# A nanobody against the ribonuclease P protein component

The target, ribonuclease P protein component from Gammaproteobacteria: MRNPKKKNPNLTKLFSCKSFRVLKKDNGDGFEVSISKKYFKLAVDRNKIKRRIKEIIRKNGYSDFLSNGFVFSVFRPFAELSYENANKEIQEAIEEIKKIS

The starting nanobody, numbered sequentially along the chain: QVKLQESGGGLVQPGGSLRLSCASSVPISSFDLMGWYRQAPGKQRELVAGIYSSGLIGYADSVKGRFTISRDDAKNTVFLQMNSLTTEDTAVYYCNARSFRDGSEENYWGQGTQVTVSS

The two are predicted to dock like this:
């Protein structure tokens, strides 16, 4: 009998703030932006968020975070951020993670 | 009412060793990240070592190869083994624990333990 729901096993929480959380898949590859359809119902809005995050990461020279199993889990307050503030928050998150990895 | 208590600091000669302990009043499995920071007089507090709940470990460049962080969940304790100490390691060492919540972070600090490396 299949009782347990399958989850992405071995996700490590690396950073959290109001707007998003950063996680890493154990032995994972690739890059993912996780955005709840419950809070972001329009696909165009979700795609805009994904593009903004990737652009900020690439523009700031953090391209290693676009692979190696990183996941950005986005919360509703992210939508209220200007590009400049989103850029600042993502830079702060990645710099904090880099101190320990 | 999370409480972190450091111990194991003291006076040691260059080249010596010390082992710091950080005991938690709650299970350390409840934290996502624990680590050690240090602050020398007149300097900013800096990361020394961190250990994620997954076992992922990181070290500051200045301590790599000399210091080892570890955890014992059964004892609710995180350790820092410090070998080959130099006077540059003199500082107050602080234990830190973090829980990453949806949309926030809980961040706890111990009161610190003094490490003094001198001739």
């Amino acid at each position: 009998m299949r009782n347990p729901k399958k989850k992405n096993p071995n996700l490590t929480k690396l950073f959290s703030c109001k707007s998003f959380r950063v996680l890493k898949k154990d032995n994972g590859d690739g890059f993912e932006v996780s955005i709840s359809k419950k809070y972001f119902k329009l696909a165009v809005d979700r795609n805009k968020i994904k593009r903004r995050i990737k652009e900020i990461i690439r523009k700031n020279g953090y391209s290693d975070f676009l692979s190696n199993g990183f996941v950005f889990s986005v919360f509703r307050p992210f939508a209220e951020l200007s590009y400049e503030n989103a850029n600042k928050e993502i830079q702060e998150a990645i710099e904090e993670i880099k101190k320990i990895s | 009412q999370v409480k972190l208590q450091e111990s194991g600091g003291g006076l040691v000669q260059p080249g010596g060793s010390l082992r710091l302990s950080c005991a938690s009043s709650v299970p350390i499995s409840s934290f996502d990240l624990m680590g050690w920071y240090r602050q020398a007089p007149g300097k900013q507090r800096e990361l020394v070592a961190g250990i994620y709940s997954s076992g992922l470990i990181g070290y500051a460049d200045s301590v790599k190869g000399r210091f080892t962080i570890s955890r014992d969940d059964a004892k609710n304790t995180v350790f820092l083994q410090m070998n080959s100490l130099t006077t540059e390691d003199t500082a107050v060492y602080y234990c830190n624990a973090r829980s990453f919540r949806d949309g926030s972070e809980e961040n706890y600090w111990g009161q610190g333990t003094q490490v003094t490396v001198s001739s």

All structures and binding effects were predicted from modelled interfaces, not measured.

## CDR2 and the target's strand edge

With Y52M, the modelled complex seemed far more loosely bound. The binder's Y52 had bridged target T12 and L14, on a strand, and I100, on a helix. The mutant had no reliable pose, perhaps because flexible methionine could not replace a broad, rigid ring.

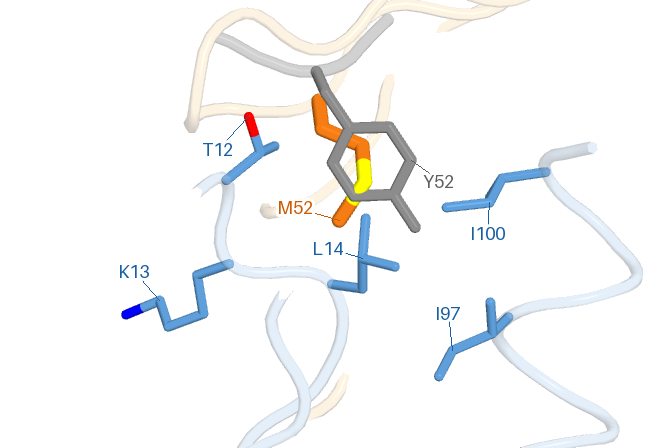
Y52M near target T12, L14 and I100, with the old side chain gray, the new one orange and target residues blue. The close-ups each come from a single predicted structure, whose polar contacts are dashed; the text follows the consensus of the predictions, so the two can differ.

E105Q, in CDR3, left predicted affinity higher. The glutamate had only grazed target S16, whereas glutamine hydrogen-bonded to its backbone. An amide can donate a hydrogen bond and a carboxylate cannot, which may explain the gain. This mutant became the parent sequence.

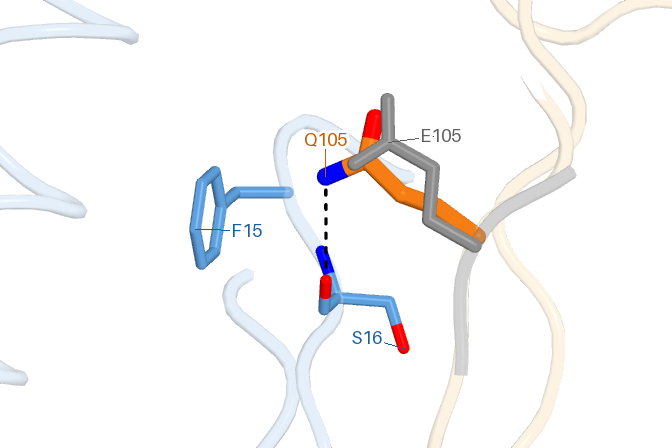
E105Q beside target F15 and S16.

The predicted consequence of S54A, I57R and G58A together was weakened binding. A54 lost the serine's hydrogen bond to target T12, and A58 lay against target K99 and I100 without glycine's backbone bond to I100. New backbone bonds joined binder R57 to target S101 and binder Y59 to target K99, but the binder's D32, L33 and Y52 each lost a contact. CDR2 seemed to have slipped along the target, though no single edit could be blamed.

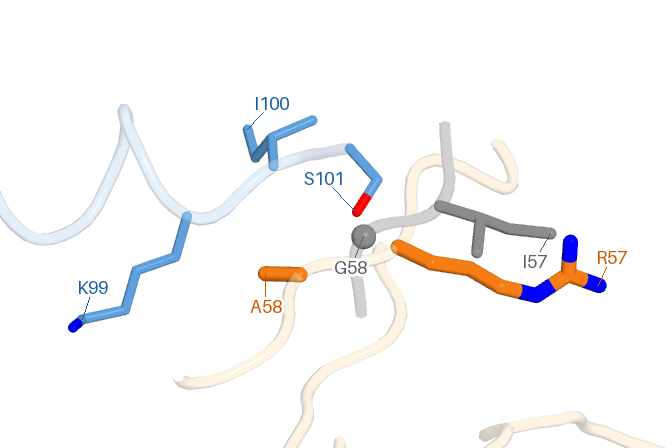
G58A and I57R beside target K99, I100 and S101.

With Y52F, the complex seemed just as tightly bound in the model, and the parent sequence stayed. Phenylalanine covered target T12, L14 and I100 as tyrosine had, suggesting that the ring was what methionine had failed to supply.

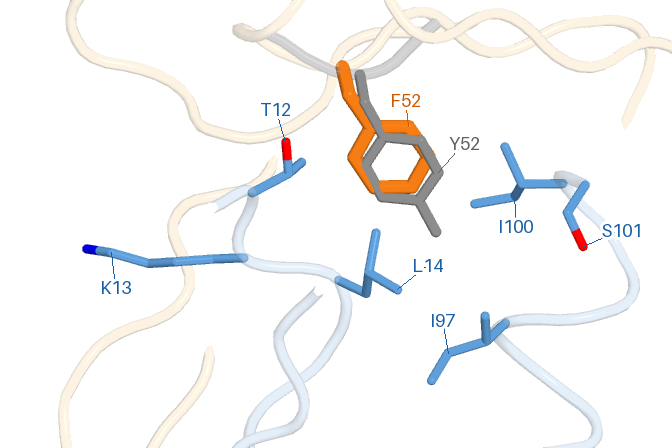
Y52F near target T12, L14 and I100.

## CDR3 and CDR1 around target K13 to R21

D102E left predicted affinity much higher, and was carried forward. The aspartate had formed a salt bridge with target R21 and rested on target F75. Glutamate kept only the F75 contact, while the backbone of binder F100 gained a hydrogen bond to R21. The longer side chain may have let the loop settle differently, but this exchange did not clearly explain so large a gain.

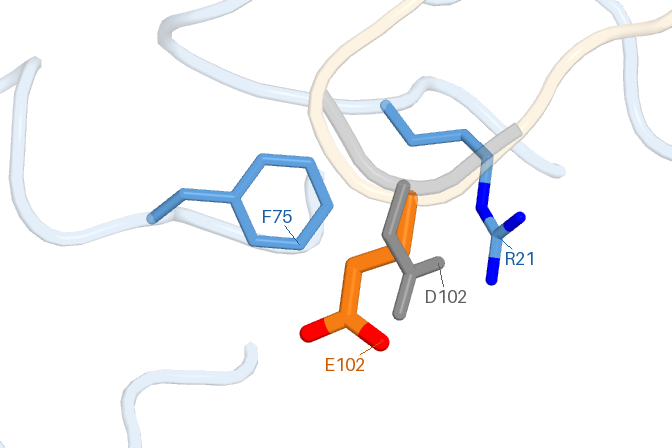
D102E with target R21 and F75.

The same lengthening in CDR1, D32E, was predicted to weaken binding greatly. Binder D32 had sat against target K13, and the mutant could not be placed with confidence. Since the charge was unchanged, the site probably depended on aspartate's short reach or its effect on loop shape.

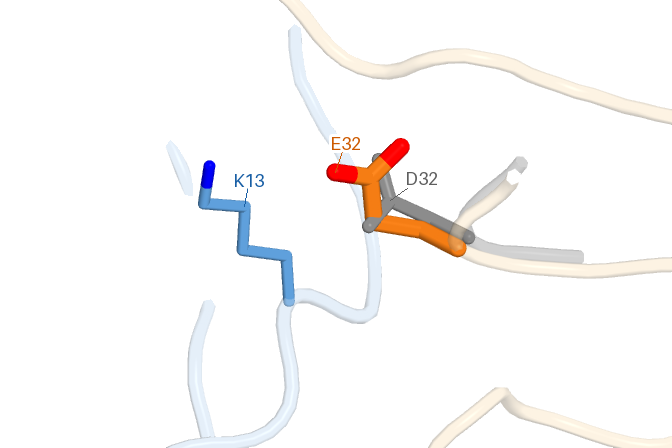
D32E beside target K13.

With F31L next door, the modelled complex seemed as tightly bound as before. Neither side chain made a lasting contact with the target, and the edit was not kept.

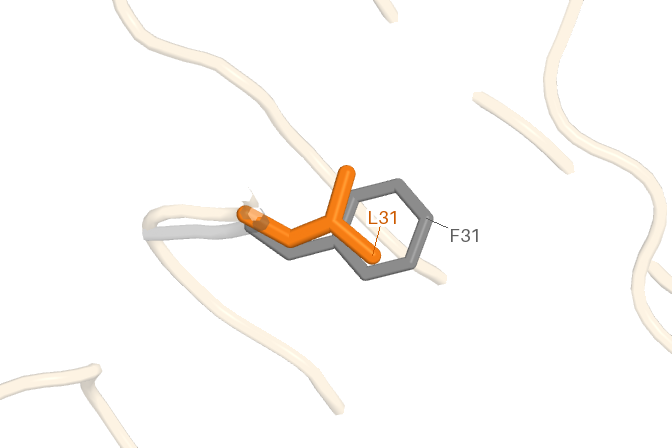
F31L, with no target residue close enough to be drawn.

Combining D32P, Y52K and G58L left expected affinity far lower, with no dependable pose. The edits removed the acid beside target K13, removed a ring that by now also hydrogen-bonded to the backbone of target L14, and added bulk where glycine had bonded to target I100. Any of these could have been responsible.

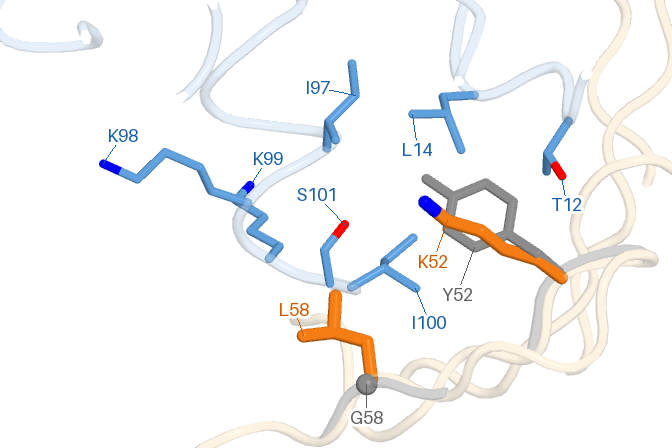
Y52K and G58L laid onto the parent sequence's pose, near target T12, L14, K99 and I100.

The predicted result of Q105Y was greatly weakened binding. Tyrosine only brushed target S16, losing glutamine's hydrogen bond, and binder F100 lost its backbone bond to target R21. A salt bridge from binder R98 to target E96 did not compensate. Like glutamate before it, tyrosine apparently could not present a donor where the amide did.

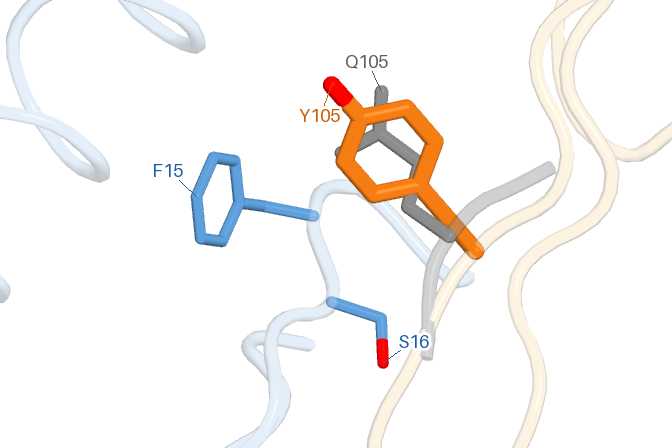
Q105Y beside target F15 and S16.

With R101A, E102D and Q105E, the modelled complex seemed much looser. A101 still bonded to target S16 through its backbone and also reached target R21. D102 recovered its salt bridge to R21 and binder R98 paired with target E96, but E105 lost the bond to S16, and binder F100's backbone bond moved from R21 to target K13. Reversing both earlier gains could account for the loss, so alanine's own effect remained unknown.

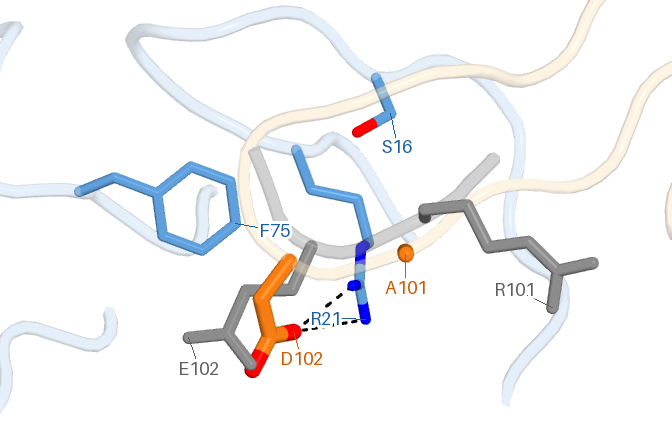
R101A and E102D with target S16, R21 and F75.

## The helix end and the neighboring strand

I57D left predicted affinity about where it was, and the parent sequence stood. Both isoleucine and aspartate merely skimmed target I100, so this binder position seemed too peripheral for even a new charge to matter.

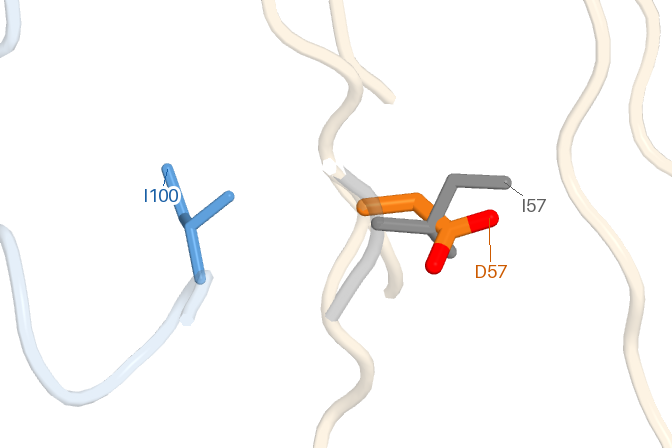
I57D near target I100.

Together, L33I, G58L and S104T were predicted to weaken binding sharply. I33 lost leucine's contact with target I100, and L58 pressed on target K99 and I100 in place of glycine's backbone bond. As in the G58A mutant, binder residues 57 and 59 bonded to target S101 and K99, hinting that a side chain at 58 shifted the pairing. T104 and binder Q105 lost their bonds to target S16, while binder D32 and F100 let go of target K13 and R21, respectively. The R98 salt bridge to target E96 returned, but the disruption was widespread and could not be assigned to one edit.

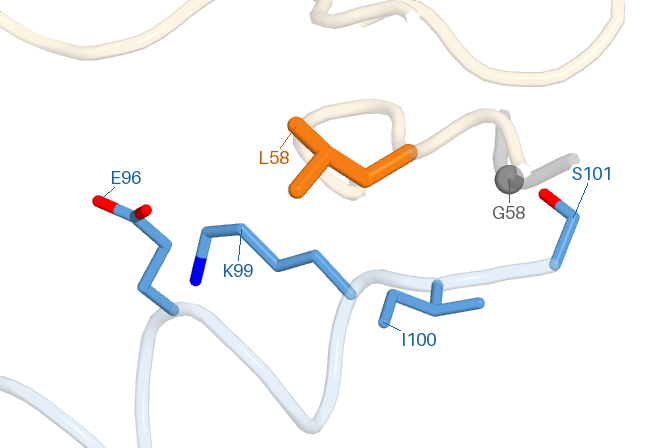
G58L near target E96, K99, I100 and S101.

With F100R, the modelled complex seemed far more loosely bound. The binder's phenylalanine had lain across target K13, L14, F15 and S16, and no convincing pose emerged without it. Arginine probably lacked the nonpolar surface for this patch, and its charge may have been unwelcome near target K13 and R21.

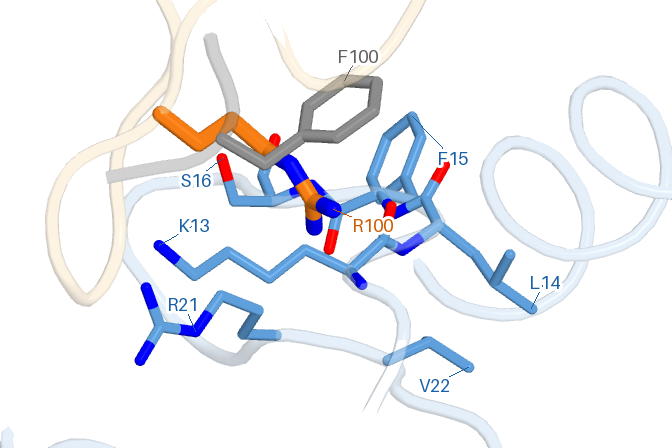
F100R laid onto the parent sequence's pose, near target K13 to S16 and R21.

The combination of G50S, Y52F and F100G left predicted affinity much lower, again without a trustworthy pose. Binder G50 had only lightly touched target I100, and Y52F had been tolerated earlier. Stripping away the F100 ring was therefore the likeliest cause, although it was not isolated here.

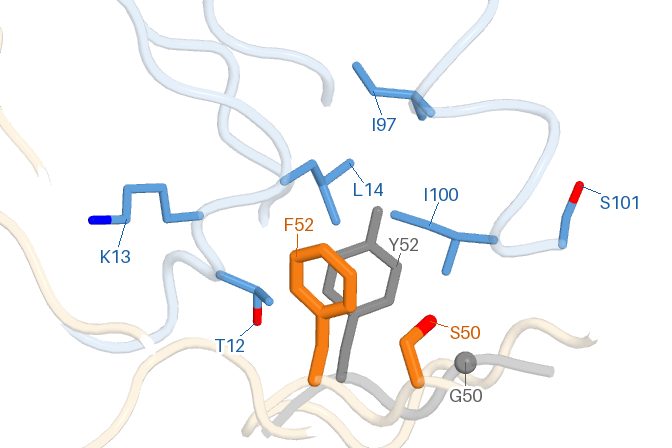
Y52F and G50S near target T12, L14 and I100.

Y52F alone, now in the parent sequence carrying E102, was predicted to preserve binding and was not adopted. The hydrogen bond to the backbone of target L14 disappeared, but the ring still met target T12, L14 and I100. The hydroxyl evidently added little.

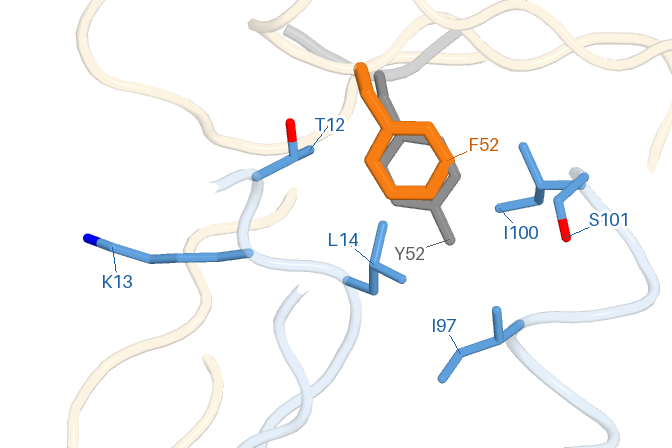
Y52F with target T12, L14 and I100.

## Loop positions around the two aromatic rings

With I57L, R101P and S104Y, the modelled complex seemed more tightly bound, and this mutant became the parent sequence. L57 still only grazed target I100, while P101 and Y104 kept their predecessors' backbone bonds to target S16. Proline may have stiffened CDR3, or losing an arginine may have eased repulsion from a basic target. However, the unchanged contacts did not explain the gain, and no edit could be credited alone.

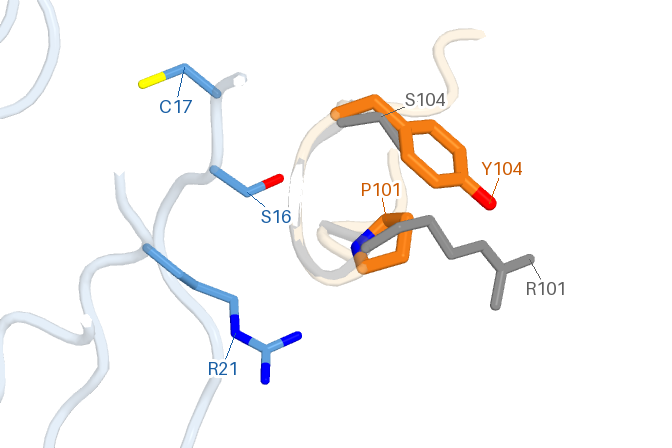
R101P and S104Y near target S16, C17 and R21.

G50F left expected affinity lower. The new ring reached target I100 and S101, and binder R98 again paired with target E96. However, binder L47 lost target K99, Y52 lost its bond to target L14, and binder F100 came off target S16. The added bulk seemed to wedge the partners out of their earlier fit.

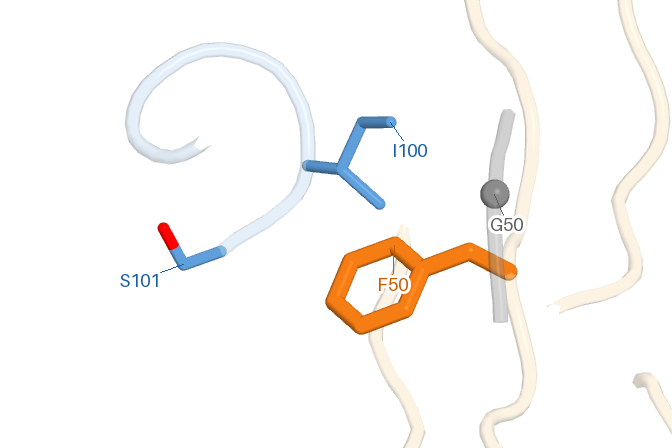
G50F beside target I100 and S101.

The predicted consequence of D32N, S53H and S54D was much weaker binding, with no reliable pose. D32 had contacted target K13, and S54 had rested on target T12, which S53 scarcely reached. Losing the acid or crowding T12 could each have contributed, but the edits were not separated.

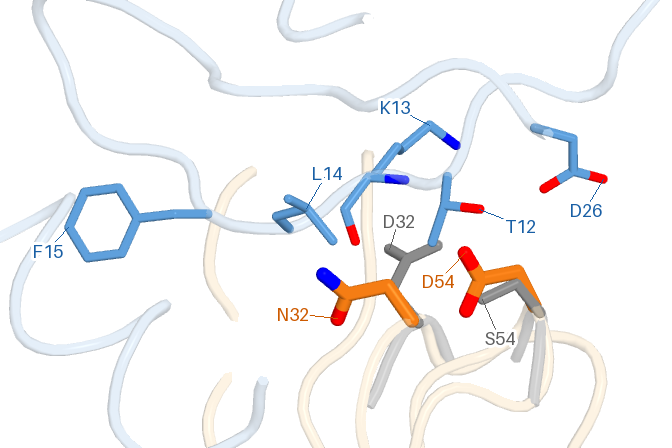
S54D and D32N laid onto the parent sequence's pose, near target T12, K13 and L14.

## What the target wants from a binder

The best design carried I57L, R101P, E102, Y104 and Q105, the last three replacing the original D102, S104 and E105. It had a confidently modelled interface and was predicted to bind far better than the starting nanobody.

Its sequence: QVKLQESGGGLVQPGGSLRLSCASSVPISSFDLMGWYRQAPGKQRELVAGIYSSGLLGYADSVKGRFTISRDDAKNTVFLQMNSLTTEDTAVYYCNARSFPEGYQENYWGQGTQVTVSS

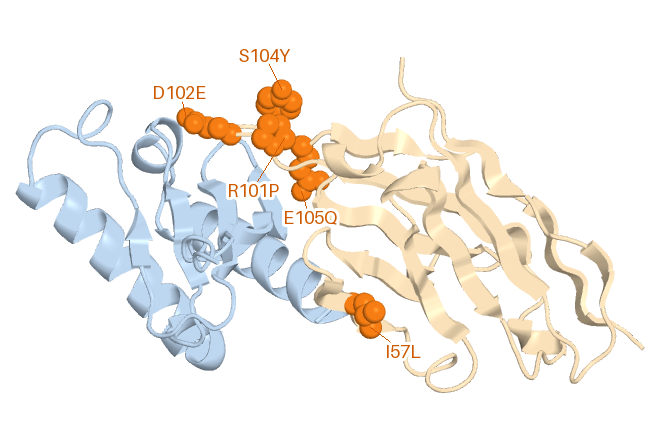
The final complex, with the target pale blue, the binder pale orange and side chains that differ from the start as orange spheres.

The predictions favored two aromatic anchors on the binder: phenylalanine at 100 across target K13 to S16, and tyrosine or phenylalanine at 52 bridging target T12, L14 and I100. Around them, they favored aspartate at 32 against target K13, glutamate at 102 against target F75, and glutamine at 105 bonding to the backbone of target S16. Binder positions 101 and 104 bonded to S16 through their main chain and accepted proline and tyrosine together, while 31 and 57 tolerated the changes tried.

Near the target's helix end, the models favored glycine at binder 50 and, on evidence from combined edits only, glycine at 58 and leucine at 33. They argued against removing either ring, lengthening D32 or adding bulk beside target I100. Extra salt bridges were no guarantee of better predicted binding, since those to target E96 and R21 reappeared in mutants that fared worse.